# Shaping a nanobody against a DUF4363 family protein

The target, a DUF4363 family protein from Bacillota: MKKELIAGTLLILLLAASYYNVYWLDRFVGELEDEVILSRACMEAGQFTDAEASLRRAIDRWIAADGYTHIFIRHSEIDSATDAFYDLLSDVKARDTESAVGSTEKVMAHLQGLVGMERPTLGSIF

The starting nanobody: QVQLQESGGGLVQAGGSLRLSCAASGSIYRPNLMGWYRQAPGKQREFVAISLGDTMTVAGSVKGRFTISRDNAKNTVYLQMNSLEPEDTAVYYCNVRRRFREYWGQGTQVTVSA

Here is the predicted structure of the unmutated complex.
Amino acid sequence: MKKELIAGTLLILLLAASYYNVYWLDRFVGELEDEVILSRACMEAGQFTDAEASLRRAIDRWIAADGYTHIFIRHSEIDSATDAFYDLLSDVKARDTESAVGSTEKVMAHLQGLVGMERPTLGSIF
Amino acid sequence: QVQLQESGGGLVQAGGSLRLSCAASGSIYRPNLMGWYRQAPGKQREFVAISLGDTMTVAGSVKGRFTISRDNAKNTVYLQMNSLEPEDTAVYYCNVRRRFREYWGQGTQVTVSA
């Protein structure tokens, strides 16, 4: 009786924590992606200072969340995403719009992979 | 599921103005990246305008002529197109991003006659 209630409570707490983590990560990654897309738009418009500012906002948020992201994301995935961010920053600072398009796609792929990694899908649960 | 309703396109004489609107339905958290792209026949889709939060930018080719604005309460983005030229003729697409998903409108034709 009490063991069943304790186990049920722990399960509910685990599910709630898992749901909150997915919600937070979706929101966080979405915010980063939006800044990266804005950076790309500014690059294509020839507004390189605005492009760098937008990208630096994304990088700053990514780095500021380092403690939290390391709890849920493999170290290698964090390093790969960080490297992709700095490769893109190098292209933006060089005003190399052509390379920046490809580097943007790499950053976007890493960010989307983080969400896919942490999100339970109906197929993966059921 | 997000659905986009575009309106405001049509035929206008050169020098005229049009205002496009795009209302996003469904559950969209704020802030959202919302914007406009266009595609002329035989050309690639090109960036026109983007809004993220309070930040708005337009392509250099339309700077000073086009203005993007949004009404976050209605999840609606607007593109005010002034001093239209025949080269602005294209299908204009609304684009909305939410988390990791991207949504496109059906497109609205804008035709500028000489």

The site is mostly helical, with acidic target residues D26, E33, D34 and E35 alongside nonpolar I37, L38, A41 and V115. Both chains are numbered sequentially, without an antibody scheme, and all mutations are in the binder. Structures and outcomes here are model predictions, so experiments could tell a different story.

## 1. What do N32H in CDR1 and T57N and A59I in CDR2 do?

The variant underperforms the starting design in silico. Binder T57 originally hydrogen-bonds to target Q47, while N32 and A59 graze target D34 and A45. The mutant has no reliable placement, so contacts cannot explain the loss.

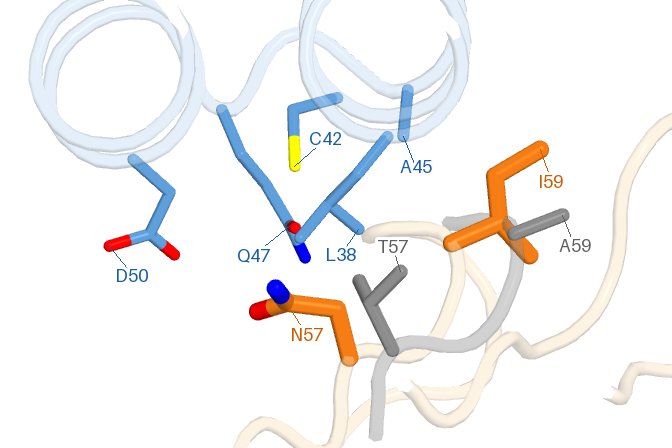
T57N and A59I near target C42, A45 and Q47, with old side chains gray, new ones orange and target residues blue. Each close-up shows one of several predicted models, with close polar atoms joined by dashes; the description keeps to bonds found in a majority of the models.

## 2. How does T57N fare with V58D in CDR2 and F100Y in CDR3?

It is expected to be a weaker binder than the start. The nanobody shifts, and neither N57 nor D58 holds the target. Binder F100 rested on target V115, whereas the more polar tyrosine only brushes target Q112 and R119.

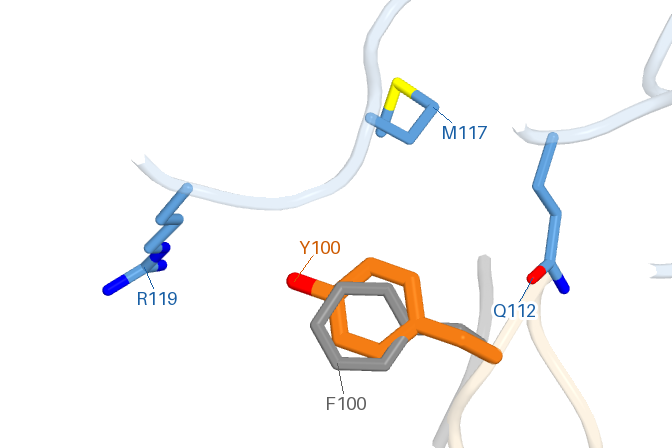
F100Y near target Q112, M117 and R119, with the old binder laid onto the new pose.

## 3. What follows from Y29I in CDR1 with I50T and L52Y in CDR2?

These mutations are expected to reduce affinity sharply. Binder Y29 had no lasting contact, but I50 lay against target A41, and L52 against target D34, E35 and L38. Disturbing that packing may be costly, though the new pose is too uncertain to tell.

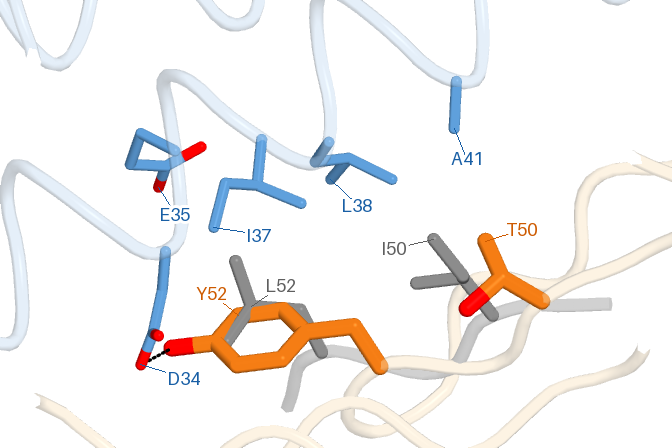
L52Y and I50T near target D34, E35, I37, L38 and A41.

## 4. What about T55L and A59M in CDR2 with F100D?

This combination underperforms the start in silico. Binder L55 touches target L38 less than threonine did, and M59 finds no partner. D100 gives up target V115 and brings a negative charge near target E33, probably a poor exchange.

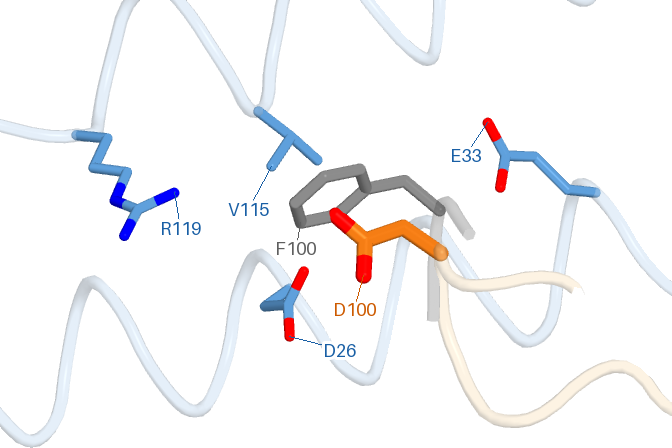
F100D near target D26, E33, V115 and R119.

## 5. What happens with M34A in CDR1 and T57V?

The pair is expected to enhance affinity, and becomes the best design so far. Valine replaces threonine's hydroxyl with a methyl, trading the hydrogen bond to target Q47 for nonpolar packing against target A41 and C42. Binder residue 34 has no stable contact in either form, though an indirect contribution is possible.

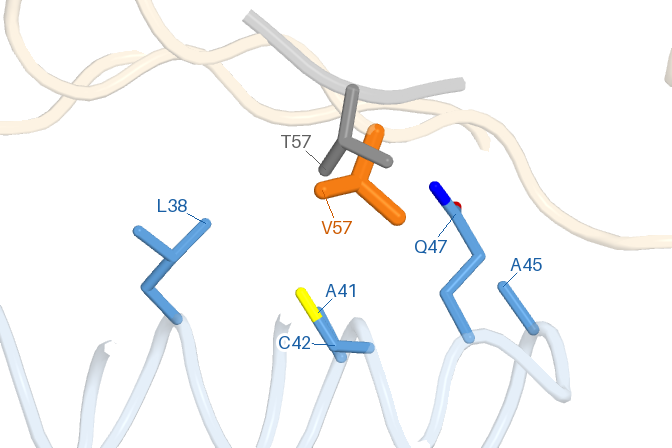
T57V near target A41, C42 and Q47.

## 6. How does CDR3 respond to R97K, R99L and F100L?

The result outperforms the round 5 design in silico, and all three mutations are carried forward. Binder K97 keeps arginine's salt bridges to target E33 and D34 and its contact with I37. It also hydrogen-bonds to the target's G30 backbone and avoids arginine's close approach to the like-charged target R119.

Binder residue 99 moves from target Y23 to R27. L100 retains phenylalanine's contacts with target D26 and V115, exchanging M117 and R119 for V29. Relieved repulsion and a snugger fit could both contribute.

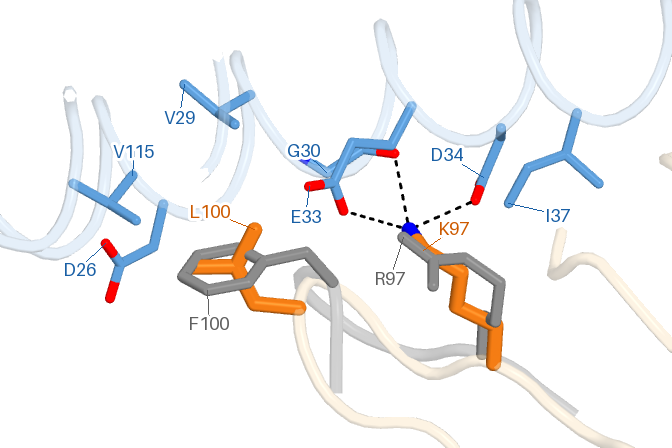
F100L and R97K near target D26, V29, G30, E33, D34 and V115.

## 7. What comes of N32S in CDR1 and R98I in CDR3?

A stronger binder is expected, and this becomes the best design so far. The short S32 side chain hydrogen-bonds to target D34, which asparagine did not steadily engage, and binder Y29 settles against target Y23. Binder residue 98 has no lasting contact before or after, so its share is unclear.

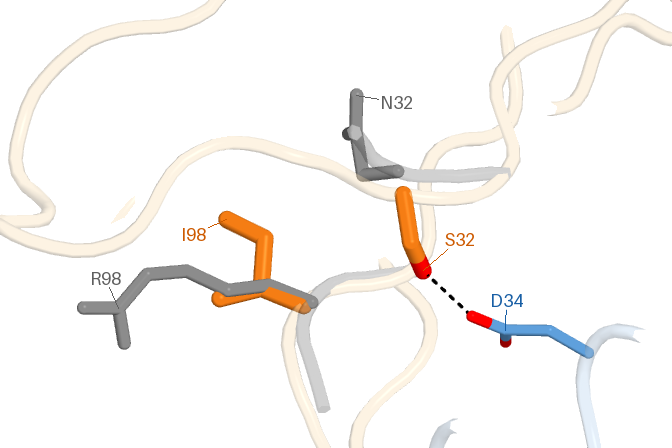
N32S and R98I with target D34.

## 8. What changes with V57M and L100V?

Expected affinity is about level with the round 7 design, which stays in place. Binder M57 leaves target A41 but keeps C42 and reaches A45 and Q47. V100 meets the same target residues as leucine. Both positions seem to allow some variety among aliphatic side chains.

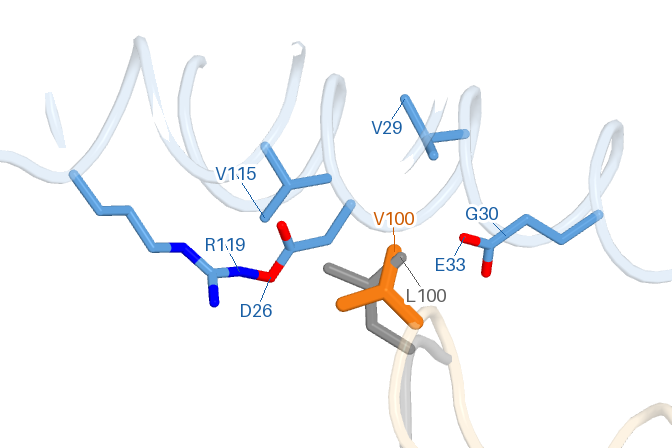
L100V near target D26, V29 and V115.

## 9. What is the effect of L33V in CDR1, T55D in CDR2 and E102Q in CDR3?

The variant performs much like the best design so far in silico and is not kept. Binder V33 preserves leucine's packing against target D34 and I37, and D55 still meets target L38. Binder residue 102 only skims target I37, charged or neutral.

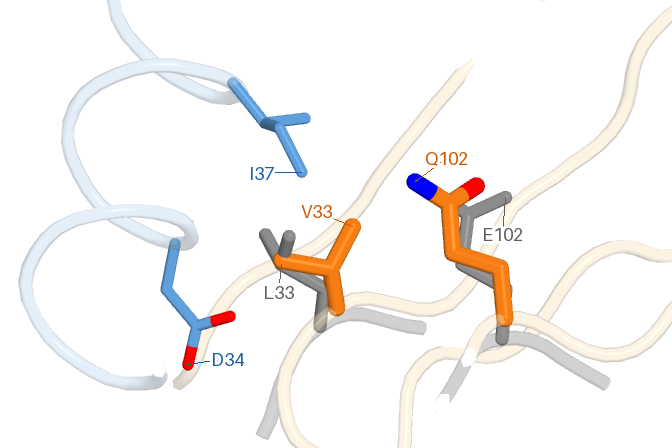
L33V and E102Q near target D34 and I37.

## 10. How does T55D fare with Y29L and P31I in CDR1?

Little change in affinity is expected, so the round 7 design remains. Binder L29 loses tyrosine's contact with target Y23, and residue 31 stays unengaged. Binder D55 forms a salt bridge with target R57 but also approaches target E35, so attraction and repulsion may cancel.

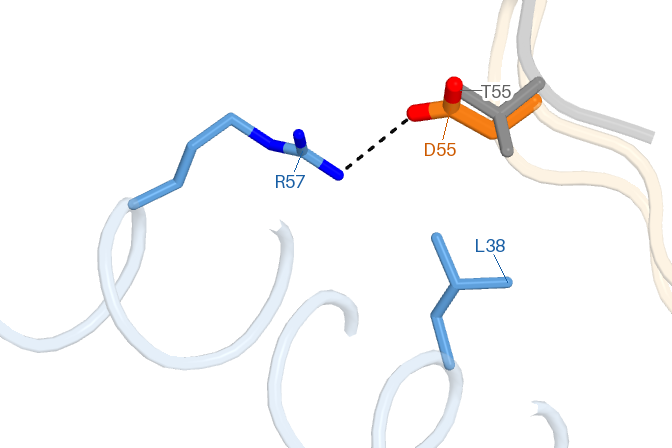
T55D near target L38 and R57.

## 11. What do L33W and E102W bring?

They are expected to make a much weaker binder. W33 still meets target D34 and I37, and W102 reaches target P120, but the pose moves and binder S32 loses its hydrogen bond. The large rings may displace the nanobody.

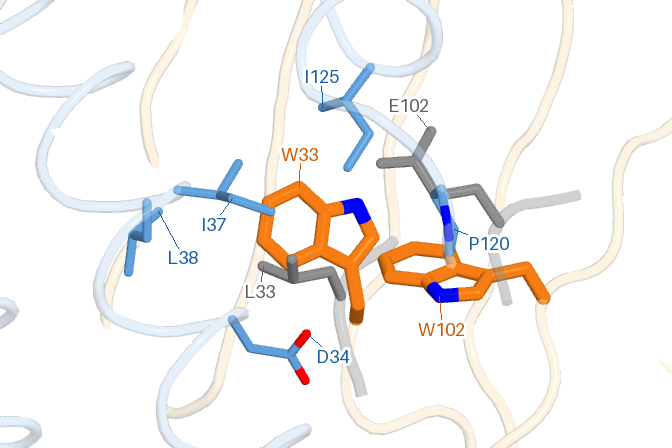
L33W and E102W near target D34, I37 and P120.

## 12. Where do S32K and V57Y lead?

The pair underperforms the best design so far in silico. Binder K32 swaps serine's hydrogen bond to target D34 for a salt bridge with target E31. Y57 leaves target A41, spreads over L38, C42 and Q47, and hydrogen-bonds to D50. The new contacts apparently do not repay those lost.

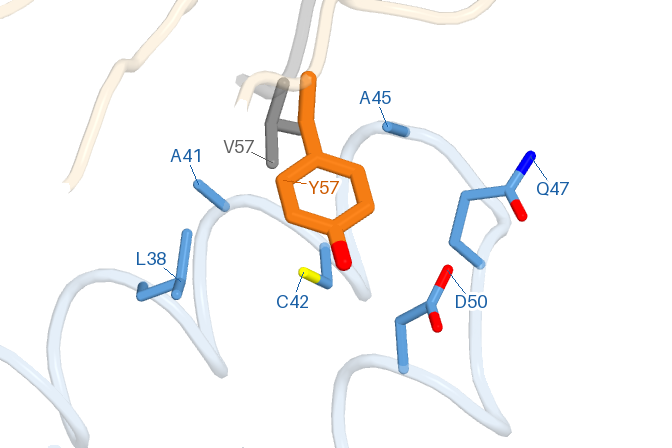
V57Y near target L38, A41, C42, Q47 and D50.

## 13. What results from I50L, K97G and L99I?

A large drop in affinity is expected. Glycine removes binder K97's salt bridges to target E33 and D34, a likely cause. Binder I99 loses target R27, residue 50 remains only lightly engaged, and the pose shifts.

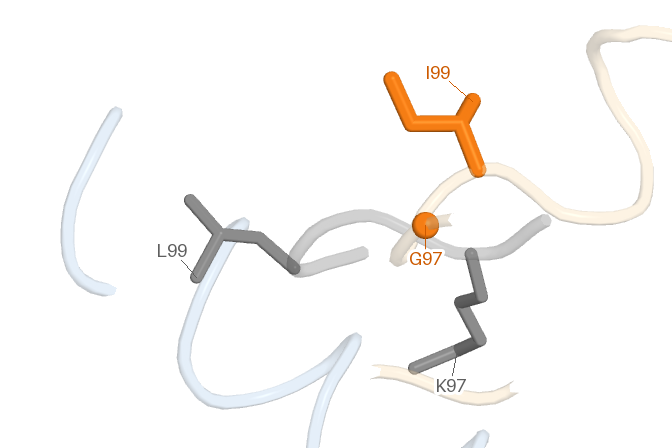
K97G and L99I, with the old binder laid onto the new pose and no target residue close enough to draw.

## 14. How does L99I fare alongside K97Y?

This design underperforms by a wide margin in silico. Binder Y97 keeps contact with target I37 but cannot form salt bridges, while I99 merely grazes target D26. Charge at 97 looks important, although both replacements of lysine come with L99I, which could share responsibility.

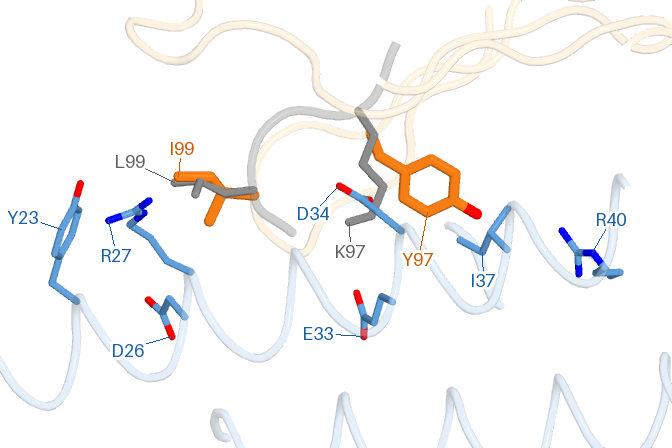
K97Y and L99I near target D26, R27, E33, D34 and I37.

## 15. What happens with S32T, L33F and L100Y?

The trio is expected to reduce affinity greatly. Binder T32 lacks serine's hydrogen bond, and Y100 abandons target D26, V29 and V115 for R27 and E31. F33 keeps leucine's partners, but the pose shifts and binder K97 loses its salt bridge to target E33. Added bulk may again be responsible.

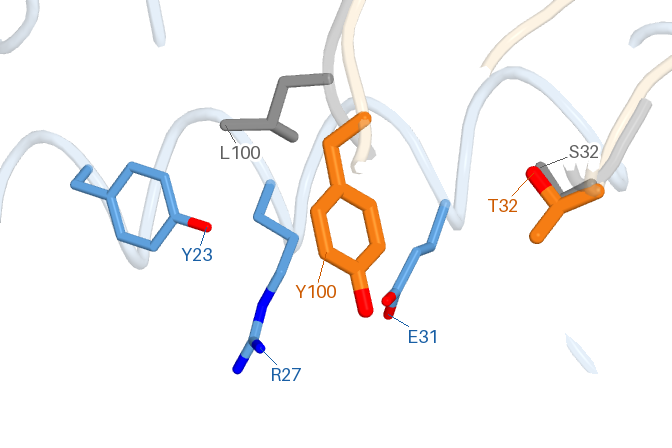
L100Y and S32T near target Y23, R27 and E31, with the old binder laid onto the new pose.

## 16. How do L52H and V57G affect CDR2?

A far weaker binder is expected. H52 meets target D34 and L38 as leucine did, but is more polar. G57 has no side chain to cover target A41 and C42 and may loosen the loop. Either mutation could weaken the nonpolar packing.

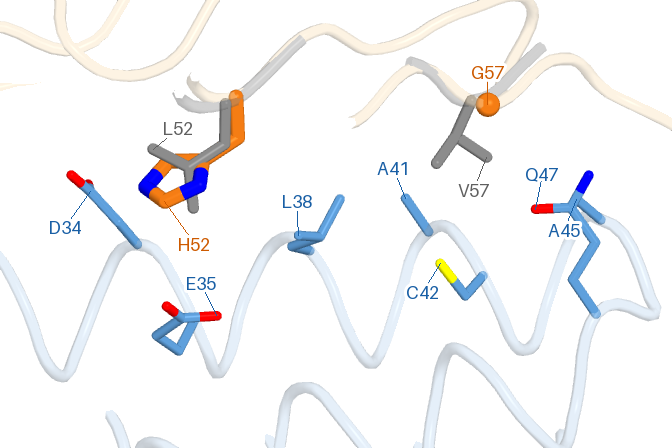
L52H and V57G near target D34, L38, A41 and C42.

## 17. What do Y29R and L99A do?

In silico, the variant roughly matches the best design so far and is not adopted. Binder R29 loses target Y23, A99 only brushes target R27 and its neighbours, and S32's hydrogen bond disappears. Those contacts may be dispensable, or offset by binder I50 settling against target L38 and A41.

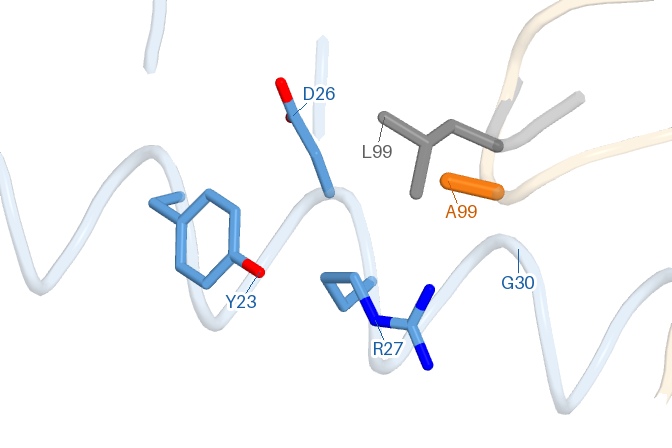
L99A near target Y23, D26, R27 and G30.

## What does this target want from a binder?

The best design overall comes from round 7 and carries N32S, M34A, T57V, R97K, R98I, R99L and F100L. It far outperforms the start in silico.

Its sequence: QVQLQESGGGLVQAGGSLRLSCAASGSIYRPSLAGWYRQAPGKQREFVAISLGDTMVVAGSVKGRFTISRDNAKNTVYLQMNSLEPEDTAVYYCNVKILLREYWGQGTQVTVSA

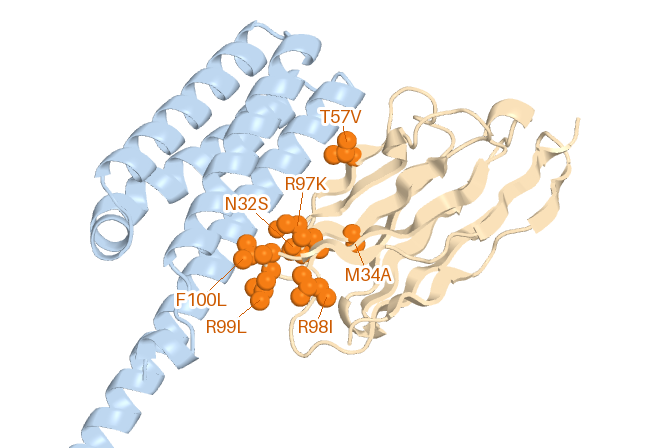
The final complex, with the target pale blue, the binder pale orange and side chains that differ from the start as orange spheres.

The predictions favor a positive charge surrounded by modest nonpolar side chains, though mutations were always tested in groups. Binder K97 pairs with target E33 and D34. Leucine or valine suits binder position 33, against target D34 and I37, and position 100, against target D26, V29 and V115. Binder L52 covers target L38, framework F47 meets target A41, and valine or methionine at 57 covers target C42.

Serine is favored at binder position 32, although its hydrogen bond to target D34 is not essential in every variant. Positions 29, 55 and 99 accept some substitutions.

The predictions argue against removing the charge at binder position 97, placing aromatic rings at 33 or 52, using tyrosine or aspartate at 100, or putting glycine, asparagine or tyrosine at 57. A new hydrogen bond or salt bridge does not guarantee better predicted binding when it displaces existing contacts.